User: How can a nanobody grip a site that mixes greasy side chains, charged groups and loop backbone? The target is the bacterial small ribosomal subunit protein bS6.

Target sequence: MIMKKYELTILFAKDNKEAESATTAILKGLGVKKIKSNSWGVKPLAYPIKKHTEALYIYFEFEADPKTAKELGLKLKLQENIIRSLLVIAE

Starting nanobody: QVQLQESGGGLVEAGGSLRLSCLGSGLISYIFDVGWFRQAPGKEREFVASIAWYGDDTNYADSVKGRFTISRDNAKNTVYLQMSSLKPEDTAVYYCAGIVALQGDVWGQGTQVTVSS

Predicted structure:
Amino acid sequence: MIMKKYELTILFAKDNKEAESATTAILKGLGVKKIKSNSWGVKPLAYPIKKHTEALYIYFEFEADPKTAKELGLKLKLQENIIRSLLVIAE
Amino acid sequence: QVQLQESGGGLVEAGGSLRLSCLGSGLISYIFDVGWFRQAPGKEREFVASIAWYGDDTNYADSVKGRFTISRDNAKNTVYLQMSSLKPEDTAVYYCAGIVALQGDVWGQGTQVTVSS
């Protein structure tokens, strides 16, 4: 398996205080490598998404093989507290 | 960085149709959603329609439902607003705006749509 760098940006509901740690736990459970995270805090949205007028922005970097990244994508789609998520290959 | 550029505005008779385009450039894979807003002279900017960059979520303002259709072509990095059954009340500068990872909200410069009676 070839390891690739990924960037994951998640928009959470503004009151989700466990968002970063819960997502980090999912990443660790999948065995991804070199996890880094950064919270940008709550920011207004240009327009409401799923009735939210603002969102908590949290950014992650990690390394994983593509199969693991696909599995992560499926797990994130099941999270009801996520407004949007975006997983991008960085390299 | 993501940049957005509108095009396709112009003068059209009431009842007519017009298609606006919003071209994304730069790190377009970081776009969550793109939407259209409009602002008539002396009025506040109002939401028109939005579409997720990935997936099928669309939203429309009540004033344009049934007349406007938002769509996207990710191969061309473009979001479209198909406007039909145009009314003089639709006259405005139309802006596209994106919600973008790492950058936040991004706005285009606007394109004028004028609907004559």
């Amino acid at each position: 398996m070839i390891m690739k760098k990924y960037e994951l940006t998640i928009l959470f509901a503004k009151d989700n205080k466990e968002a970063e740690s819960a997502t980090t736990a999912i990443l660790k459970g999948l065995g991804v490598k070199k996890i880094k995270s950064n919270s940008w805090g709550v920011k207004p949205l240009a327009y409401p998404i799923k009735k939210h007028t603002e969102a908590l922005y949290i950014y992650f970097e990690f390394e994983a093989d593509p199969k693991t990244a696909k599995e992560l994508g499926l797990k994130l789609k099941l999270q009801e507290n996520i407004i949007r998520s975006l997983l991008v290959i960085a390299e | 960085q993501v940049q957005l550029q509108e095009s396709g505005g112009g003068l059209v008779e009431a009842g007519g149709s017009l298609r606006l385009s919003c071209l994304g450039s730069g790190l377009i894979s970081y776009i969550f959603d793109v939407g259209w807003f409009r602002q008539a002279p002396g009025k506040e900017r109002e939401f028109v329609a939005s579409i997720a960059w990935y997936g099928d979520d669309t939203n429309y303002a009540d004033s344009v439902k049934g007349r406007f259709t938002i769509s996207r072509d990710n191969a061309k990095n473009t979001v479209y607003l198909q406007m039909s059954s145009l009314k003089p009340e639709d006259t405005a500068v139309y802006y596209c705006a994106g919600i973008v990872a790492l950058q936040g909200d991004v706005w285009g410069q606007g394109t004028q749509v004028t609907v004559s009676s």

Model: It has to cover the nonpolar surface while giving buried polar groups a partner. The target's strands present L11, L86 and V88 alongside charged E7 and R84, and a loop displays L45, A46, Y47 and I49. Numbering runs sequentially along each chain, without an antibody scheme. All structures and binding outcomes here are computed, and none has experimental support.

User: What does F32L+D105N do to the starting nanobody?

Model: Predicted binding is improved, and this becomes the working design. In CDR1, the smaller L32 keeps the target's L11 and L86 but gives up T9, R84 and S85. In CDR3, N105 retains the hydrogen bond to the target's A46 backbone, adds one to the P44 backbone and touches L45. An amide can donate to backbone carbonyls, which may help, though neither replacement is tested alone. The binder's D33 also gains a hydrogen bond to the target's Y47.

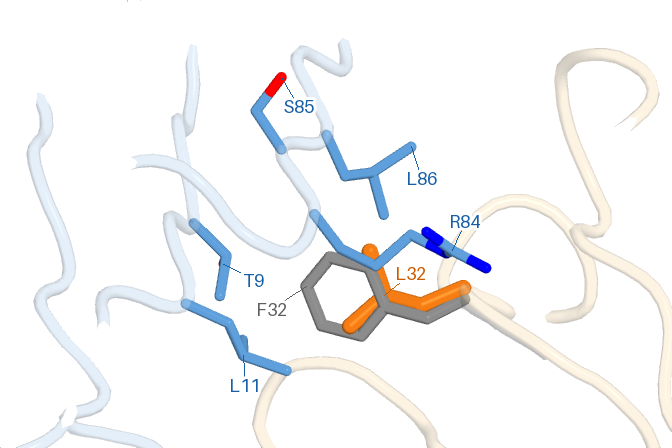
F32L near target T9, L11 and L86, with the old side chain gray, the new one orange and target residues blue, as in all close-ups. Dashes in these pictures mark polar contacts in a single prediction; the text goes by what most predictions agree on, which may be fewer bonds.

User: What about D33V+L102K?

Model: It comes out far behind in the prediction, with no reliable binding pose. Valine cannot reproduce D33's salt bridge to the target's R84 or its side-chain hydrogen bond to Y47. Lysine brings charge to where CDR3's L102 rests against the target's W40 and Y59. Either could be responsible.

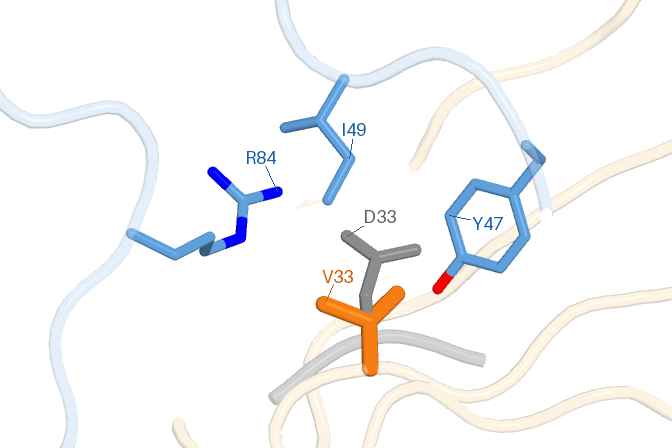
D33V with target Y47, I49 and R84.

User: How does I99F+N105V fare?

Model: It is far inferior by the score. In CDR3, F99 reaches the target's L11 and Y57 but leaves Y47, while V105 cannot hydrogen-bond to the loop backbone as asparagine does. The binder's D33 and G35 also lose hydrogen bonds to Y47, suggesting that the new nonpolar contacts cannot make up for a loosened loop.

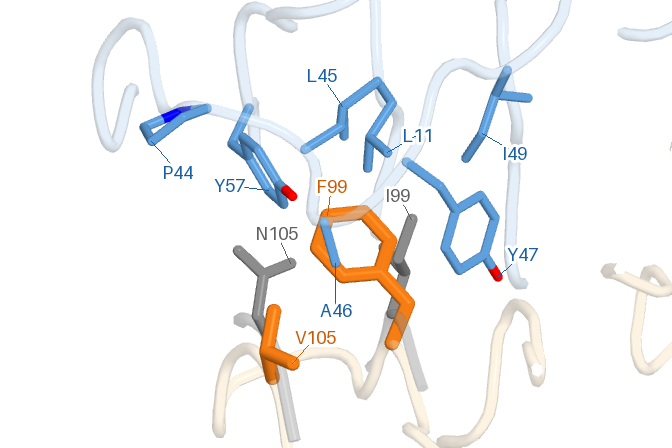
I99F+N105V with target L11, P44, A46, Y47 and Y57.

User: And D33I alone?

Model: This is expected to be a much weaker binder, and the model cannot place it with confidence. Isoleucine could in principle lie against the target's Y47 and I49, but it offers R84 no countercharge. This single replacement suggests that the position needs aspartate's polar chemistry.

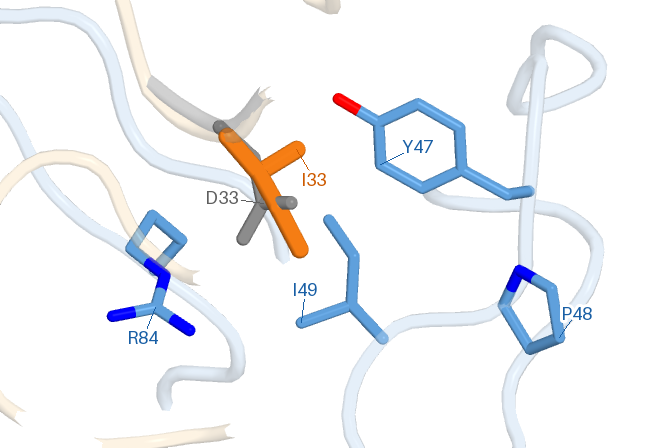
D33I with target Y47, I49 and R84.

User: What happens with S29T+D57P?

Model: The pair is predicted to diminish binding. CDR1's T29 only grazes the target's L86 and V88, as serine does. In CDR2, proline removes D57's salt bridge to the target's R84, and the binder's D33 loses a hydrogen bond to Y47. The missing charge is a plausible cause, although proline also constrains the backbone and threonine's share is unknown.

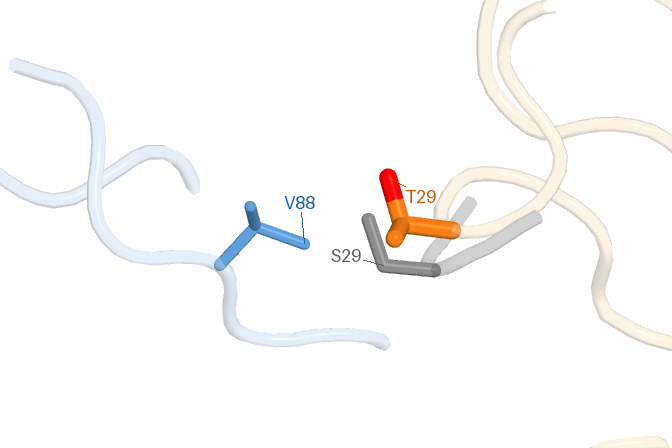
S29T beside target V88.

User: What does D33A give?

Model: Predicted binding is sharply reduced, with no dependable pose. Alanine is too small to crowd the site, so bulk alone is unlikely to explain the isoleucine result. Both remove the carboxylate that links the target's Y47 and R84.

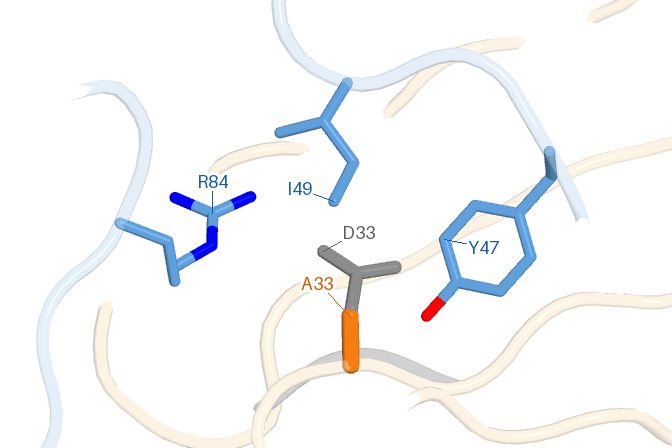
D33A with target Y47, I49 and R84.

User: How about Y30S+A97S?

Model: This candidate falls far behind in the prediction. CDR1's Y30 hydrogen-bonds to the target's E7 and covers V88, and the short serine reaches neither. At the base of CDR3, S97 merely brushes the target's Y47, where alanine sits snugly. Both positions lose contact, so the blame cannot be divided.

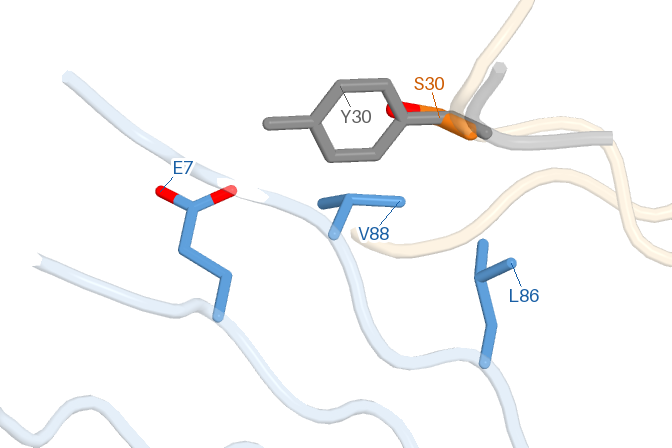
Y30S with target E7, L86 and V88.

User: And A97W+N105F?

Model: A much weaker binder is expected, and no convincing pose emerges. Tryptophan may be too large for the space A97 occupies beside the target's Y47. Phenylalanine also lacks the amide with which N105 holds the backbone of P44 and A46.

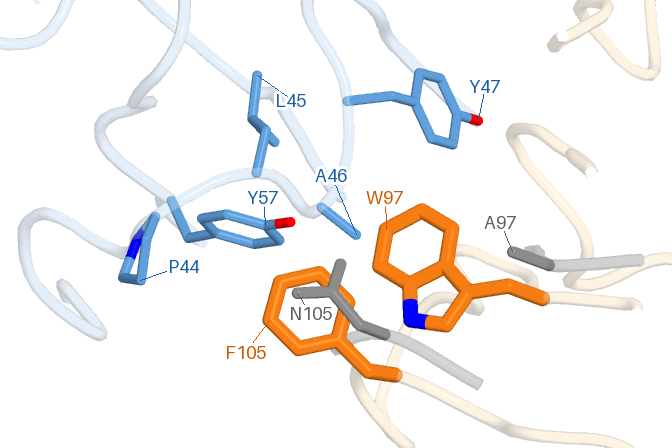
A97W+N105F with target P44, L45, A46 and Y47.

User: What comes of D33W+I99W?

Model: It is greatly inferior by the score, and its placement is uncertain. The binder's D33 and I99 both touch the target's Y47 and I49, so large rings here could crowd that loop. Losing the salt bridge to R84 might be enough by itself, given the other replacements at 33.

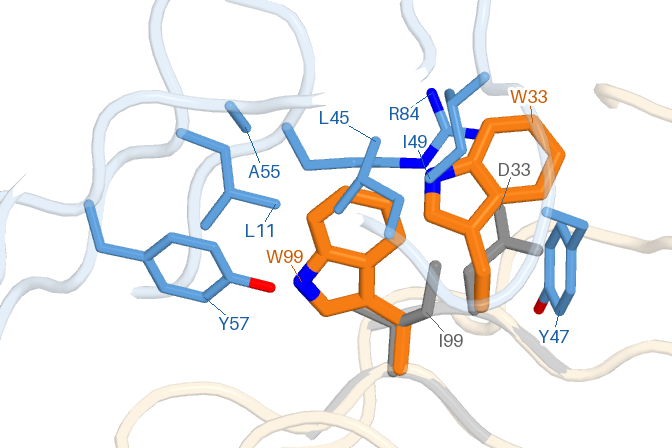
D33W+I99W laid onto the earlier design's pose, with target L45, Y47, I49 and R84.

User: How does L102I+N105I compare?

Model: It is predicted to diminish binding greatly. I102 keeps the target's W40 but loses Y59. I105 touches A46 without bonding to the loop backbone, and the binder's D33 and G35 lose their hydrogen bonds to Y47. The same losses accompany V105, which hints that asparagine helps seat the whole loop, though both candidates carry another replacement.

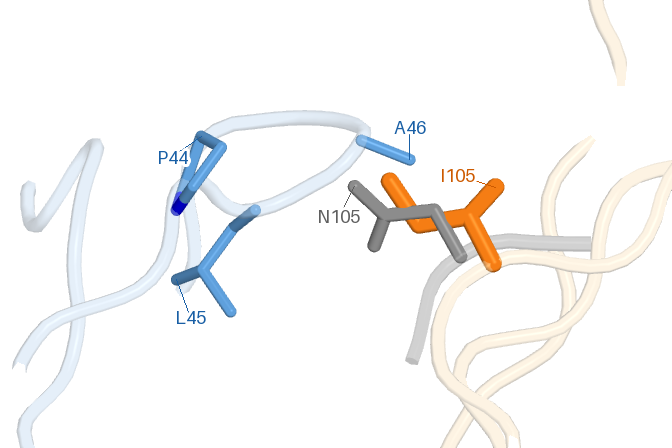
N105I with target P44, L45 and A46.

User: What about S29A?

Model: Predicted binding is essentially unchanged, so the working design keeps serine. S29 only skims the target's L86 and V88, and alanine skims L86. The hydroxyl seems to contribute little at this edge of the interface.

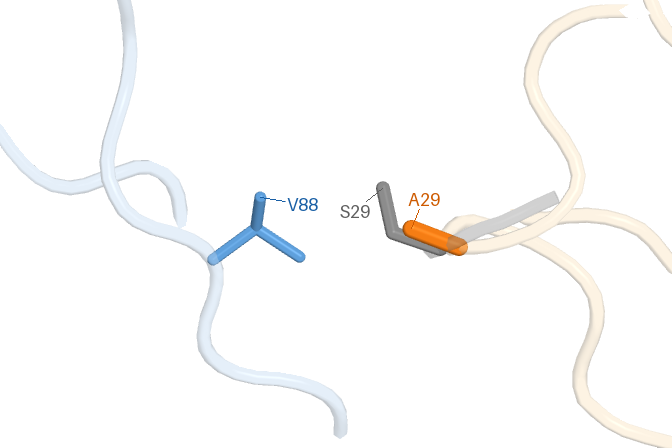
S29A beside target V88.

User: And I99L+A101T?

Model: This comes out far behind in the prediction. L99 keeps the target's L45 but loses Y47 and I49, while CDR3's T101 touches T9 just as alanine does. The binder's D33 and N105 also lose some of their hold on the target loop. Isoleucine's branching may fit better than leucine's, but threonine could contribute to the decline.

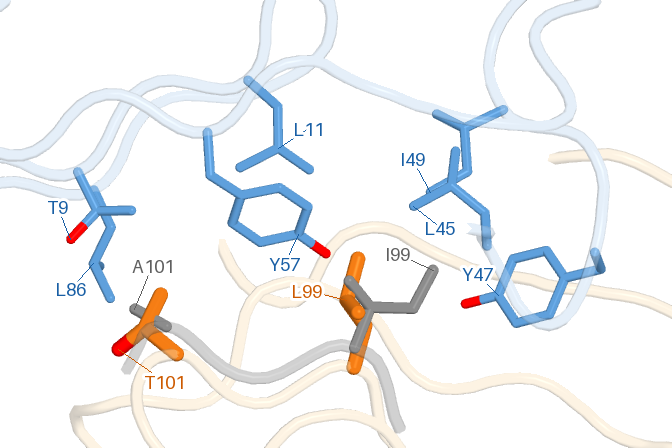
I99L+A101T with target T9, L45, Y47 and I49.

User: What is the result of Y30F+I99A?

Model: Predicted binding is greatly reduced, and no trustworthy pose is found. Phenylalanine lacks the hydroxyl that Y30 offers the target's E7. Alanine is probably too short to fill I99's place among L45, Y47 and I49. The two effects cannot be separated.

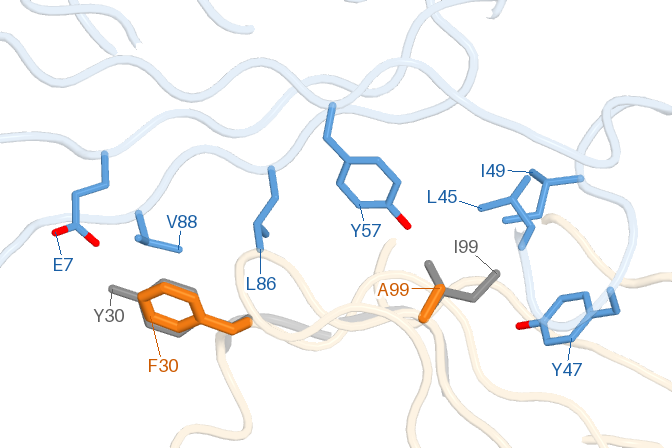
Y30F+I99A with target E7, L45, Y47 and I49.

User: How does A101S+L102W do?

Model: It is superior by the score and becomes the working design. S101 keeps its contact with the target's T9 and adds a hydrogen bond, pairing one small polar side chain with another. W102 gives up the target's W40 but lies against Y59 and bonds to it through the binder's backbone. These new polar links may explain the gain, which belongs to the pair.

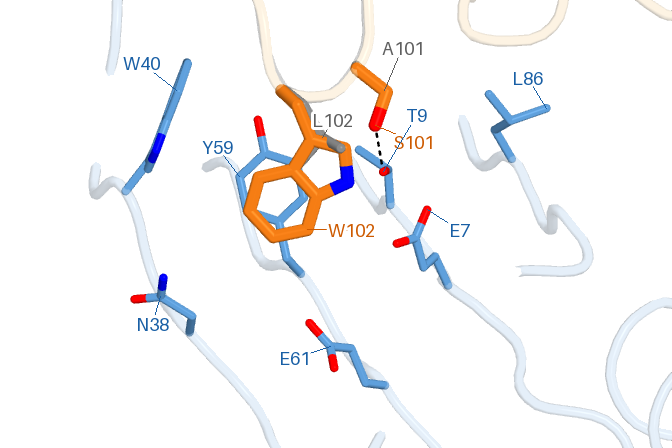
A101S+L102W with target T9, W40 and Y59.

User: What about A52I?

Model: It is expected to be a weaker binder. CDR2's A52 hardly reaches the target's R84, whereas isoleucine presses against it. Meanwhile the binder's D33 gains contact with R84 but loses I49 and its hydrogen bonds to Y47. The added bulk may disturb the arrangement around that aspartate.

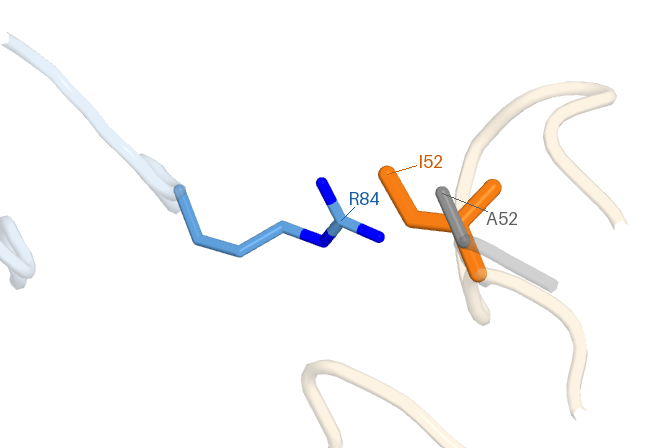
A52I beside target R84.

User: And S29I?

Model: This candidate is far inferior by the score. I29 makes firmer contact with the target's V88, yet the binder's D33 and A97 lose interactions with Y47, and W102 loses its backbone bond to Y59. Since alanine is tolerated, a large side chain may shift the binder's seating, though the local contacts do not show how.

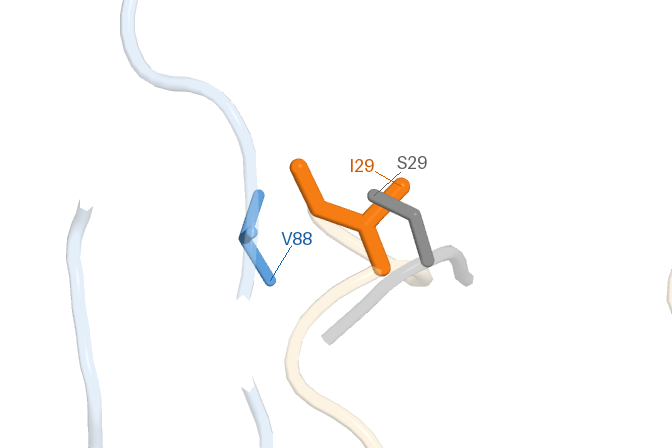
S29I beside target V88.

User: What does A97V do?

Model: It is predicted to boost binding and is carried forward. V97 keeps the target's Y47 and adds A46, probably filling a small nonpolar gap. The gain comes even though the binder's D33 loses its backbone bond to Y47 and N105 loses contact with L45, so not every interaction with this loop is essential.

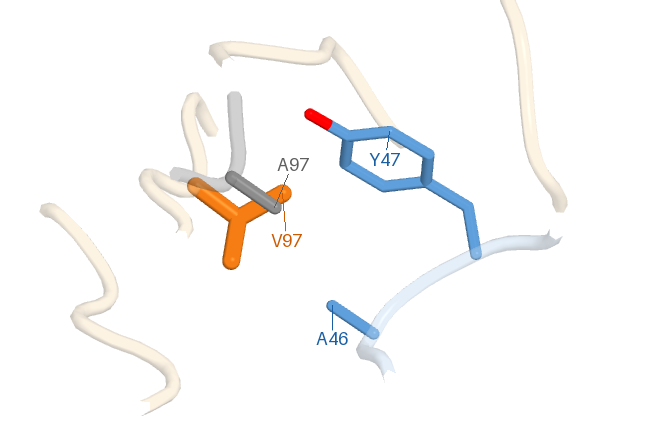
A97V with target A46 and Y47.

User: Which design is best overall, and what does this target want from a binder?

Model: The best carries F32L+A97V+A101S+L102W+D105N. It comes out far ahead of the starting nanobody in the prediction, with a confidently modelled interface.

Final sequence: QVQLQESGGGLVEAGGSLRLSCLGSGLISYILDVGWFRQAPGKEREFVASIAWYGDDTNYADSVKGRFTISRDNAKNTVYLQMSSLKPEDTAVYYCVGIVSWQGNVWGQGTQVTVSS

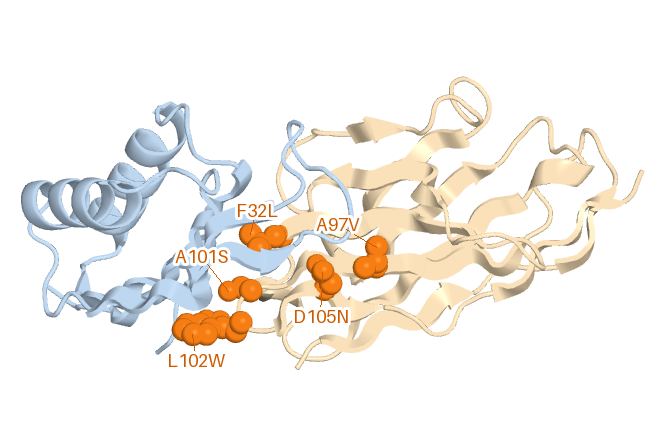
The final complex, with the target pale blue, the binder pale orange and side chains that differ from the start as orange spheres.

The predictions favor a close fit around the target's Y47. The binder surrounds it with V97, I99 and framework F37 and F47, and hydrogen-bonds to it through D33 and the backbone of V34 and G35. Aspartate at 33 has the clearest support, and it joins D57 in pairing with the target's R84. Position 97 suits a modest nonpolar side chain, as valine alone shows.

Evidence from paired replacements favors isoleucine at 99 and asparagine at 105 for the target's loop. Across the strands, it favors the binder's Y30 for E7 and V88, L32 for L11 and L86, S101 for T9, and W102 for Y59.

The predictions argue against nonpolar residues at 33 and bulk at 29 or 52. Less directly, they disfavor nonpolar residues at 105, large rings at 97 or 99, and removing the charge at 57. Extra nonpolar contact tends not to pay when it costs the hydrogen bonds that hold the target's loop.